# Side-chain swaps in a nanobody designed against a DUF6741 domain protein

Target, a DUF6741 domain-containing protein from Agaricales (possibly a single domain of it): MPHLTGLNQHPFSTFRQIRFKRKGAFSAGVTLAEAQAHIRLSHNDHYTIYDLNADGRGTIHLSVTWNGYPQMAYQIPLDSRTGRFSLETLARRISRACVHYLQSNGIPVARDRIELHHIEEVTHGVWQPMLRAI

Starting binder, a 120-residue nanobody (VHH): QVQLQESGGGLVQPGGSLRLSCAASGSVSRIIFVGWYRQAPGKQREQVATIYSSGTAYYADSVKGRFTISRDNAKNTVYLQMNSLKPEDTAVYYCNALTRISPGIGLWSWGQGTQVTVSS

In silico complex, binder last:
Amino acid sequence: MPHLTGLNQHPFSTFRQIRFKRKGAFSAGVTLAEAQAHIRLSHNDHYTIYDLNADGRGTIHLSVTWNGYPQMAYQIPLDSRTGRFSLETLARRISRACVHYLQSNGIPVARDRIELHHIEEVTHGVWQPMLRAI
Amino acid sequence: QVQLQESGGGLVQPGGSLRLSCAASGSVSRIIFVGWYRQAPGKQREQVATIYSSGTAYYADSVKGRFTISRDNAKNTVYLQMNSLKPEDTAVYYCNALTRISPGIGLWSWGQGTQVTVSS
């Protein structure tokens, strides 16, 4: 599997980041497979829909790009109950969107060999996933 | 698909004003939002302003109070009114649009850019 740093080719950033770290791990990073399973994350309940600049329906957009492929965005609901959302649920939905993007573009990918490190906001309420092949 | 064409760039003195236009054609009814971005030489491209189809607008802190984004639905055109221009506003300005292609899925389209130069 080639190095996937090119998957994060949206050229902008507002420098806001949300990191995904397994509970008890030293460093951030979860595979797309782990994100789709019920893996526990550090700080799962520490974020609000306002931290992600969600719209009035509690939804953000995930921008997914790869050099040579269409730039796409996925509507990701946060499913907030108290203004806070589950980081674990967000990671799962990000993983589904990334897998959909890769499969739709005919890119063969094992979900256990792509790591999601963080998301980074590129404009108000629009985030890009920072992915790495492992 | 949506095609975007920027216009209105040019040379202006500090304190001056310009209005940029982003004309959209194609599947314009599917536009979710339009944004203006800029890139100065040697710097990363940065968000300037975004307007949603609802009319809601968002601005970068560096331009807030000086720039206004607006939309003319009859002309399928989004404008960026730039007032009180400073040398640091010098950049190539790009518009982009996110358009809906299926439920929950959108596609980005970009214009080719228009140069804005603020110089005494």
């Amino acid at each position: 599997m080639p190095h996937l740093t090119g998957l994060n080719q949206h050229p902008f950033s507002t420098f806001r980041q949300i990191r995904f770290k397994r509970k008890g791990a030293f460093s951030a990073g979860v595979t797309l497979a782990e994100a789709q399973a019920h893996i526990r994350l550090s700080h799962n309940d520490h974020y609000t829909i306002y931290d992600l600049n969600a719209d009035g329906r509690g939804t953000i957009h995930l921008s997914v790009t790869w050099n040579g492929y269409p730039q796409m965005a996925y509507q990701i609901p946060l499913d907030s109950r108290t203004g806070r959302f589950s980081l674990e649920t967000l990671a799962r939905r990000i993983s589904r969107a990334c897998v959909h993007y890769l499969q739709s573009n005919g890119i063969p990918v094992a979900r256990d060999r792509i790591e999601l490190h963080h998301i980074e906001e590129v404009t108000h309420g629009v985030w890009q996933p920072m992915l790495r092949a492992i | 698909q949506v095609q975007l064409q920027e216009s209105g760039g040019g040379l202006v003195q500090p304190g001056g004003s310009l209005r940029l236009s982003c004309a959209a054609s194609g599947s314009v009814s599917r536009i979710i939002f339009v944004g203006w971005y800029r890139q100065a030489p040697g710097k990363q491209r940065e968000q300037v302003a975004t307007i949603y189809s609802s009319g809601t607008a968002y601005y970068a802190d560096s331009v807030k109070g000086r720039f206004t984004i607006s939309r003319d639905n009859a002309k399928n055109t989004v404008y960026l009114q730039m007032n009180s221009l400073k040398p640091e506003d010098t950049a190539v300005y790009y518009c982009n649009a996110l358009t809906r292609i299926s439920p929950g899925i959108g596609l980005w389209s970009w214009g080719q850019g228009t140069q804005v130069t603020v110089s005494s």

The site comprised target strand residues H61, S63, M72 to Q75, V122, T123 and V126, along with nearby loop residues such as Q71 and H124. The binder's CDR3 lay along one strand, with G104, G106 and W108 forming backbone hydrogen bonds to target Q75, A73 and Q71, respectively. CDR1 and CDR2 met the target around T123 to V126, and the framework added further contacts. Numbering is sequential along each chain and follows no antibody scheme.

All structures and binding effects described here were computed, and none was measured. In each round, a script made swaps in the baseline, the best design up to that point, and these were carried forward only if the variant outperformed it.

## Round 1

The first swaps were I to L at position 32 and L to F at position 107. Binder I32 grazed target H61, while L107 lay lightly against target P70, Q71 and M72. The pair was predicted to be strongly deleterious, and no reliable binding pose emerged. A rigid ring at 107 may have disturbed the neighboring backbone hydrogen bonds, but the two effects could not be separated.

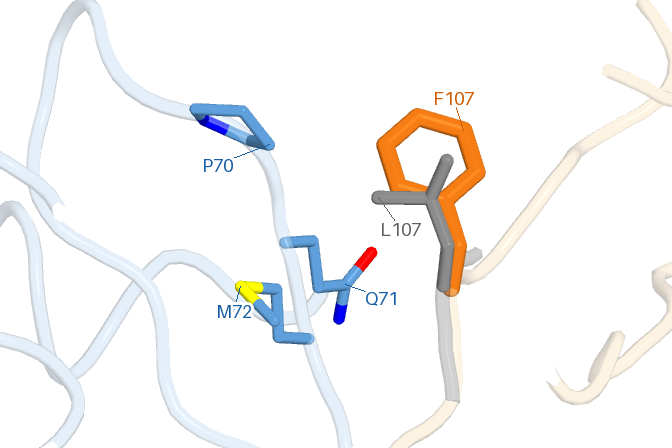
Close-up of L to F at position 107 beside target P70, Q71 and M72, with the old side chain gray, the new one orange and target residues blue. Each close-up shows one of several predicted models, with close polar atoms joined by dashes; only those that persist from model to model count as bonds in the text.

## Round 2

A single swap, W to F at position 108, replaced a CDR3 residue that packed against target S63, Q71, M72 and V126, hydrogen-bonded to S63 and paired its backbone with Q71. It was predicted to be beneficial and entered the baseline. F108 kept the backbone bond and the packing on S63, Q71 and M72, and traded V126 for A73. The S63 hydrogen bond was thus dispensable, and the smaller ring probably sat more easily against the strand.

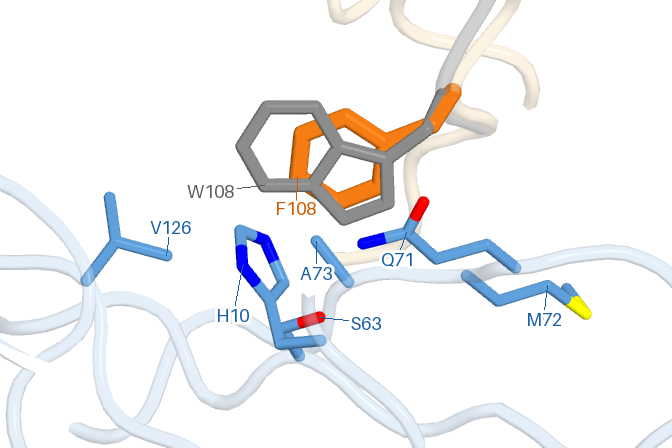
Close-up of W to F at position 108, with target H10, S63, Q71, M72, A73 and V126.

## Round 3

The swap was R to P at position 100, where the binder's arginine had no stable target contact. The predicted effect was deleterious. Proline made no stable contact either, so contacts did not explain the result. Its constrained backbone may have suited the shape of CDR3 poorly.

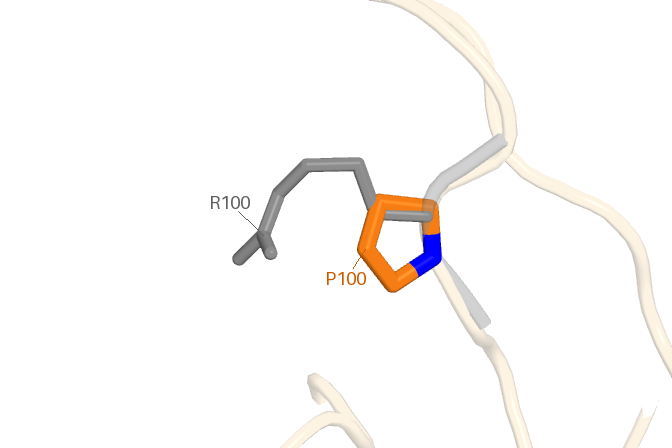
Close-up of R to P at position 100, with no target residue near enough to be drawn.

## Round 4

G to D at position 106 altered the glycine whose backbone bonded to target A73. This was predicted to be strongly deleterious, leaving no dependable pose. Glycine may have allowed a close approach between the two backbones that a side chain, particularly a charged one, would obstruct.

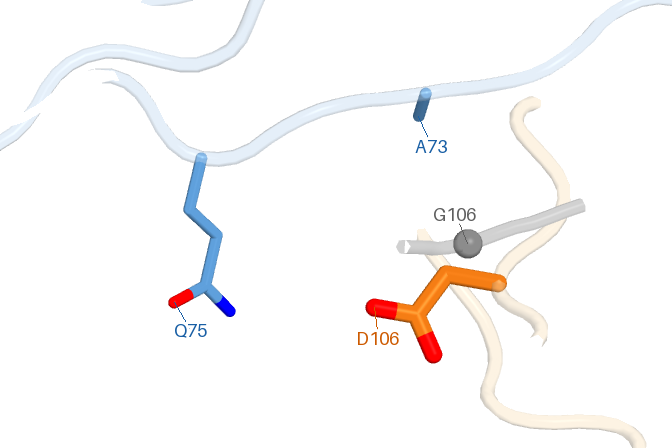
Close-up of G to D at position 106, with target A73 and Q75.

## Round 5

CDR2 received T to V at position 50 and Y to E at position 52. In this baseline, T50 only brushed target T123, and Y52 hydrogen-bonded to the backbone of target H124. Together they were predicted to be strongly deleterious. V50 still brushed T123, whereas E52 had no lasting contact. Loss of the aromatic residue and its contact was a plausible cause, although valine also removed the hydroxyl at 50.

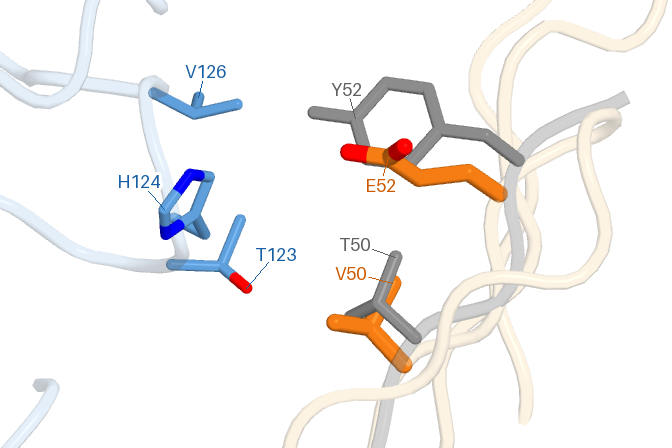
Close-up of Y to E at position 52 and T to V at position 50, with target T123, H124 and V126.

## Round 6

Three swaps were combined: R to S at position 30, Y to W at position 52 and S to A at position 102. Of the old residues, only Y52 held a steady contact, its bond to the target H124 backbone. The set was predicted to be beneficial, and all three joined the baseline. W52 gave up that bond and packed against target H61 and V126, while S30 and A102 remained out of steady contact. The broader ring may have covered this patch better, but its contribution was not isolated.

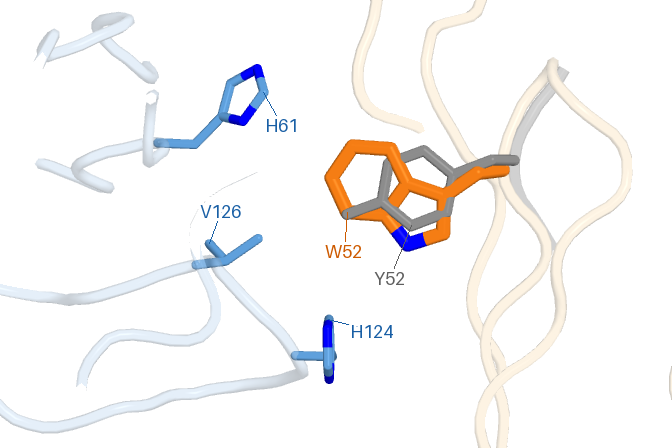
Close-up of Y to W at position 52, with target H61, H124 and V126.

## Round 7

Y to K at position 58 replaced a CDR2 ring that rested on target H124. The prediction was strongly deleterious, even though K58 still packed on H124. Contact alone was evidently insufficient, and a flat aromatic face probably complemented the histidine better than a flexible, charged chain.

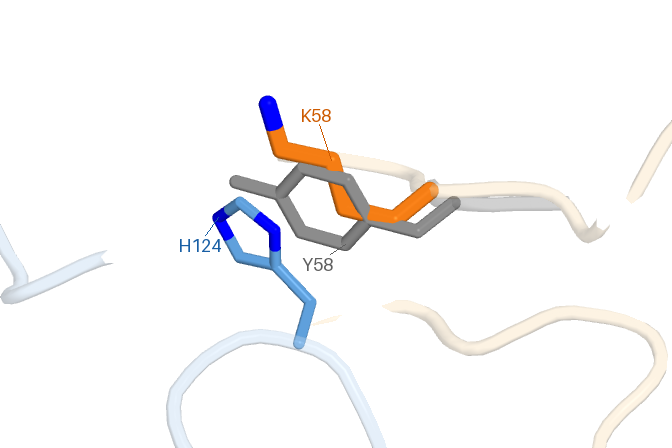
Close-up of Y to K at position 58, with target H124.

## Round 8

This round paired Y to W at position 58 with F to D at position 108. Y58 lay on target H124, and F108 packed against target S63 and Q71 to A73 while bonding to the Q71 backbone. The variant was predicted to be strongly deleterious and could not be docked with confidence. Aspartate would put a charge where a nonpolar ring had fitted, so the result said little about W58 itself.

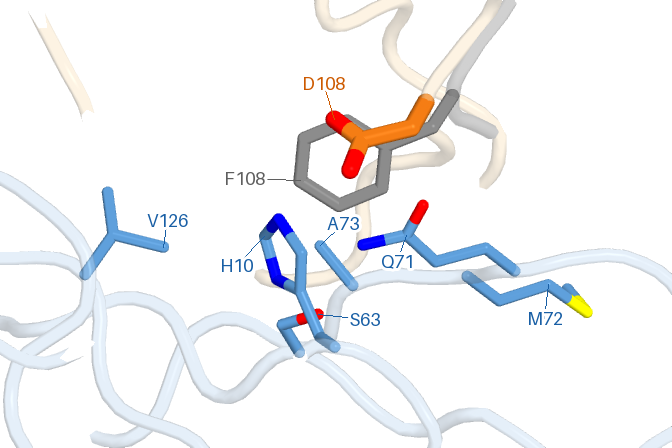
Close-up of F to D at position 108, with the variant laid onto the earlier pose beside target H10, S63, Q71, M72, A73 and V126.

## Round 9

The swaps were F to W at position 33, T to F at position 50 and G to R at position 104. F33 packed on target V126, T50 grazed target T123, and G104 paired with the target Q75 backbone. A strongly deleterious effect was predicted, with no trustworthy pose. All three added bulk at the interface, and any of them could have caused crowding.

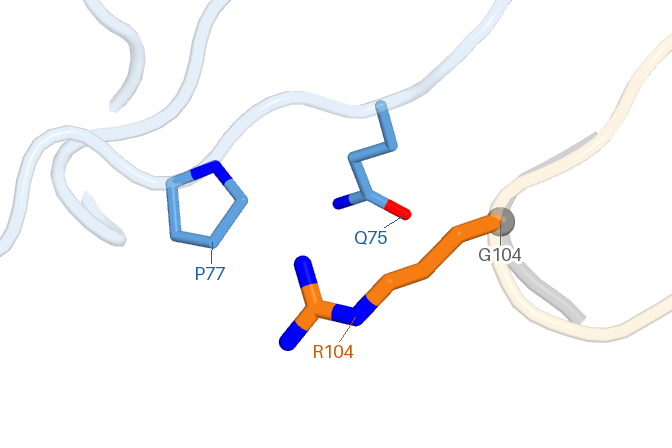
Close-up of G to R at position 104, with target Q75 and P77.

## Round 10

F to Y at position 33, Y to S at position 58 and G to S at position 106 changed residues that met target V126, H124 and the A73 backbone, respectively. The trio was predicted to be strongly deleterious, and its placement was uncertain. Losing the ring at 58 or the glycine at 106 could have accounted for this, in line with rounds 7 and 4.

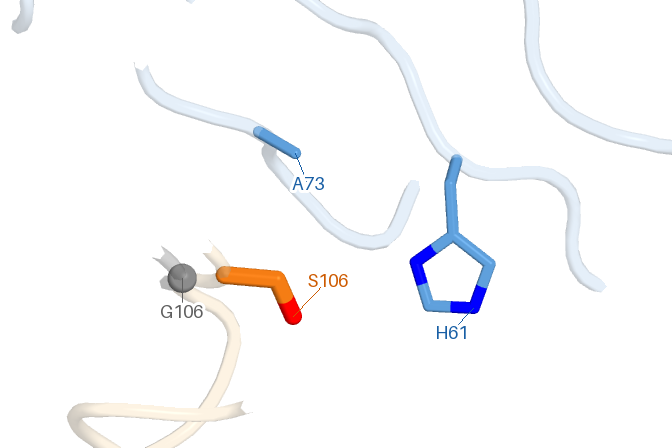
Close-up of G to S at position 106, with target H61 and A73.

## Round 11

F to L at position 33 came with T to A at position 56. F33 packed against target V126, and T56 had no steady contact. The pair was predicted to be beneficial and was carried forward. L33 only skimmed V126, and A56 made no steady contact. Elsewhere, binder Y37 gained packing on target V122, and F108 lost packing on target S63. The smaller residue at 33 may have let the binder settle differently, though neither swap was tested alone.

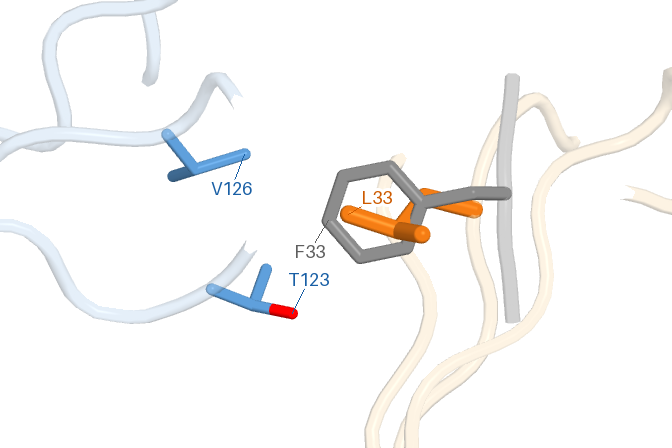
Close-up of F to L at position 33, with target T123 and V126.

## Round 12

Y to N at position 58 and G to K at position 106 altered the residues contacting target H124 and the A73 backbone. They were predicted to be strongly deleterious, and the binder took a different pose. N58 lost steady contact, and the K106 backbone bonded to target Q75 instead of A73. This suggested that the strand pairing had slipped out of register.

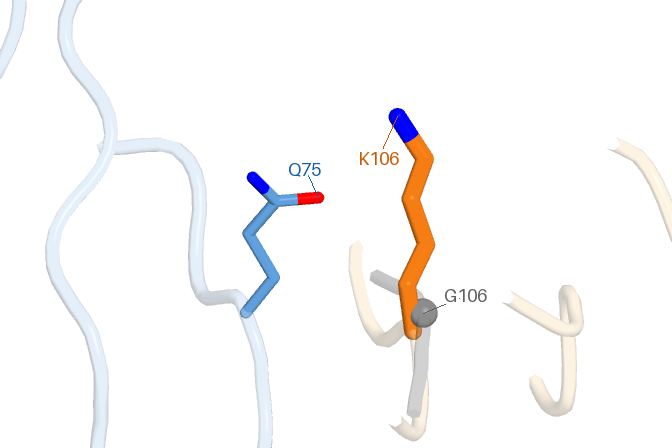
Close-up of G to K at position 106 beside target Q75, with the old binder laid onto the new pose.

## Round 13

CDR3 received R to F at position 100, G to A at position 104 and F to L at position 108. R100 had no stable contact, G104 bonded to the target Q75 backbone, and F108 bonded to the target Q71 backbone and packed on Q71 and M72. The combination was predicted to be strongly deleterious and yielded no credible pose. Changing both ends of the paired segment may have unsettled it, but no single swap could be blamed.

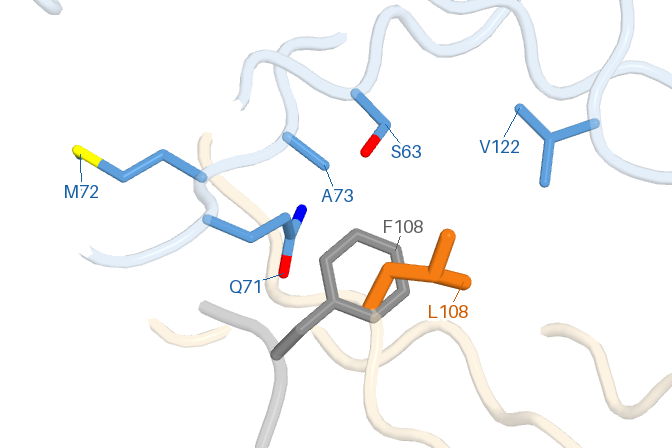
Close-up of F to L at position 108, with target S63, Q71, M72, A73 and V122.

## Round 14

This variant carried L to I at position 33, L to I at position 98 and F to E at position 108. L33 skimmed target V126, L98 packed on target A73, and F108 engaged target Q71 and M72. The predicted effect was strongly deleterious, without a well-defined pose. A charge at 108 was the likeliest cause on chemical grounds, although isoleucine's different branching could also have mattered.

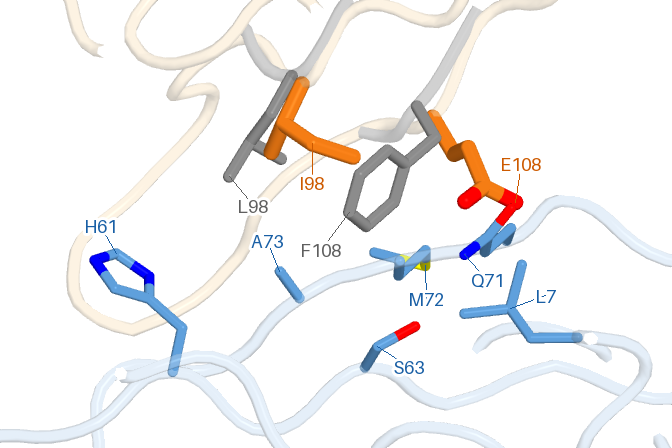
Close-up of F to E at position 108 and L to I at position 98, with the variant laid onto the earlier pose beside target L7, H61, S63, Q71, M72 and A73.

## Round 15

W to R at position 52 was joined by F to Y at position 108. W52 covered target H61 and V126, and F108 lay against target Q71 and M72. These swaps were predicted to be strongly deleterious, and the pose shifted. R52 had no stable contact, while Y108 kept its Q71 contacts but lost M72. Binder I105 gained packing on target H100, but Y37 left target V122, and T50 lost its packing and hydrogen bond with target T123. Removing the ring at 52 may have loosened that side of the interface, though the added hydroxyl at 108 could have contributed.

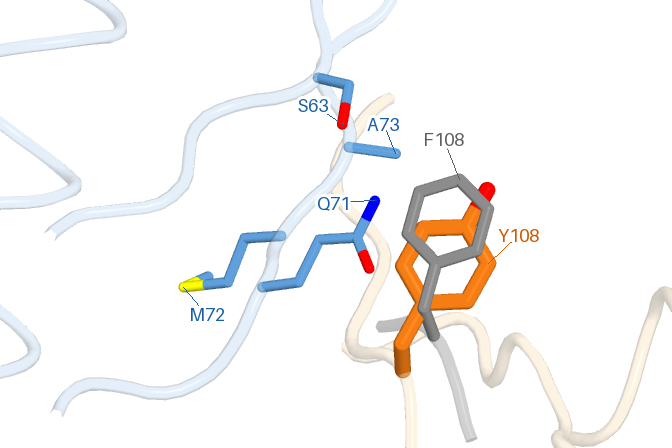
Close-up of F to Y at position 108, with target S63, Q71, M72 and A73.

## Round 16

Y to L at position 58 and L to K at position 107 replaced the ring on target H124 and the leucine grazing target P70 to M72. The pair was predicted to be strongly deleterious, and no reliable pose was found. Leucine may have lacked the flat face suited to H124, leaving the effect of the charge at 107 unresolved.

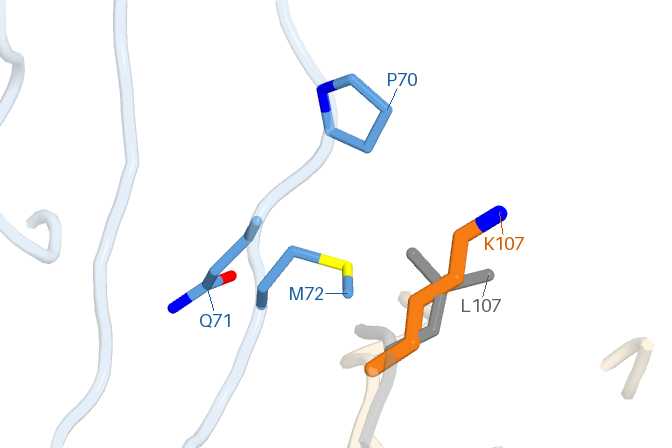
Close-up of L to K at position 107, with target P70, Q71 and M72.

## Round 17

The swaps were L to N at position 98 and L to V at position 107. L98 packed on target A73, and L107 lightly touched target P70 to M72. The outcome was predicted to be strongly deleterious, with the binder's position left uncertain. A polar amide would be a poor partner for alanine's methyl group, although valine might also have altered the loop.

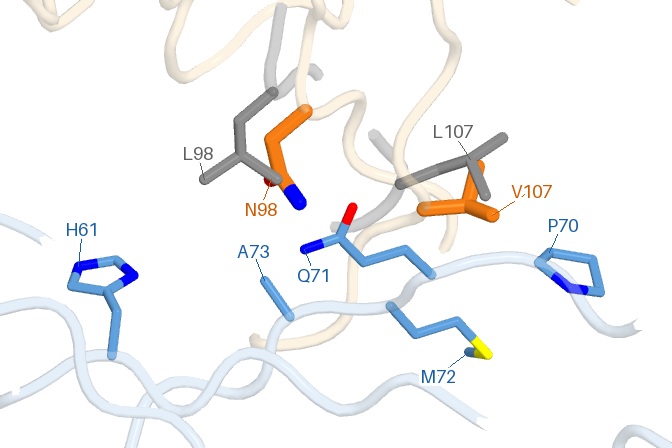
Close-up of L to V at position 107 and L to N at position 98, with target H61, P70, Q71, M72 and A73.

## Round 18

I to P at position 32 changed the CDR1 residue that grazed target H61. This swap was predicted to be deleterious. P32 had no steady contact, although binder F108 regained packing on target A73. Proline may have distorted CDR1 as well as giving up the light H61 contact.

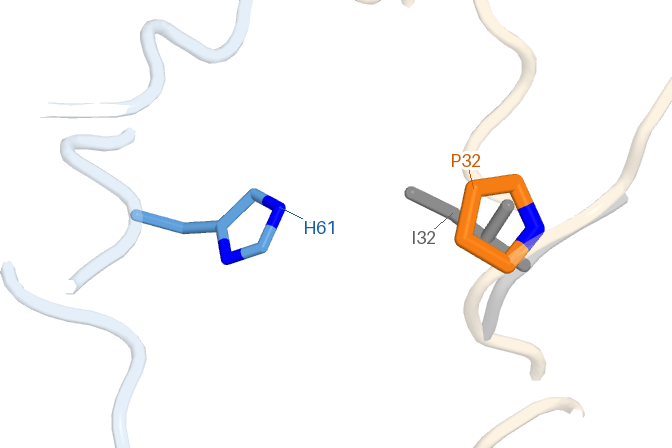
Close-up of I to P at position 32, with target H61.

## The best design

The round 11 variant was the best overall. It differed from the start by S30, L33, W52, A56, A102 and F108, had a confidently modelled interface, and was predicted to be a large improvement.

Final binder: QVQLQESGGGLVQPGGSLRLSCAASGSVSSIILVGWYRQAPGKQREQVATIWSSGAAYYADSVKGRFTISRDNAKNTVYLQMNSLKPEDTAVYYCNALTRIAPGIGLFSWGQGTQVTVSS

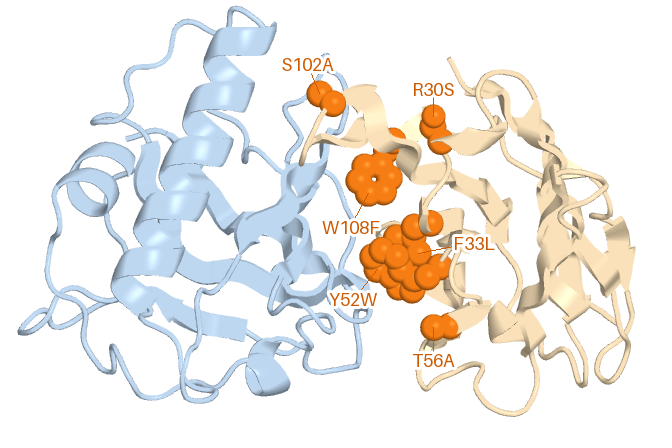
The whole final complex, with the target pale blue, the binder pale orange and side chains that differ from the start shown as orange spheres.

## What the target wants from a binder

The predictions favored a CDR3 paired with the target backbone, through binder G104, G106 and F108 bonding to target Q75, A73 and Q71. Glycine was preferred at 106 and, on evidence from combined swaps only, at 104. Phenylalanine was preferred to tryptophan at 108, against target Q71 and M72. Nonpolar L98 and I105 packed on target A73 and Y74, and no variant that replaced L107 improved on the baseline.

On the other side of the site, the predictions favored tyrosine at binder position 58 against target H124. The best design also had tryptophan at 52 across target H61 and V126, leucine at 33 and a small hydroxyl-bearing threonine at 50 for target T123, although none of these was tested in isolation. Framework Y37, Q44, Q47 and W110 added contacts with target V122, N8, T123 and Q71, respectively.

The predictions argued against aspartate at 106, lysine at 58, and proline at 32 or 100, each tested alone. Combined swaps also cautioned against charges at 52 and 108, polarity at 98, and any added side chain at the two strand-pairing glycines.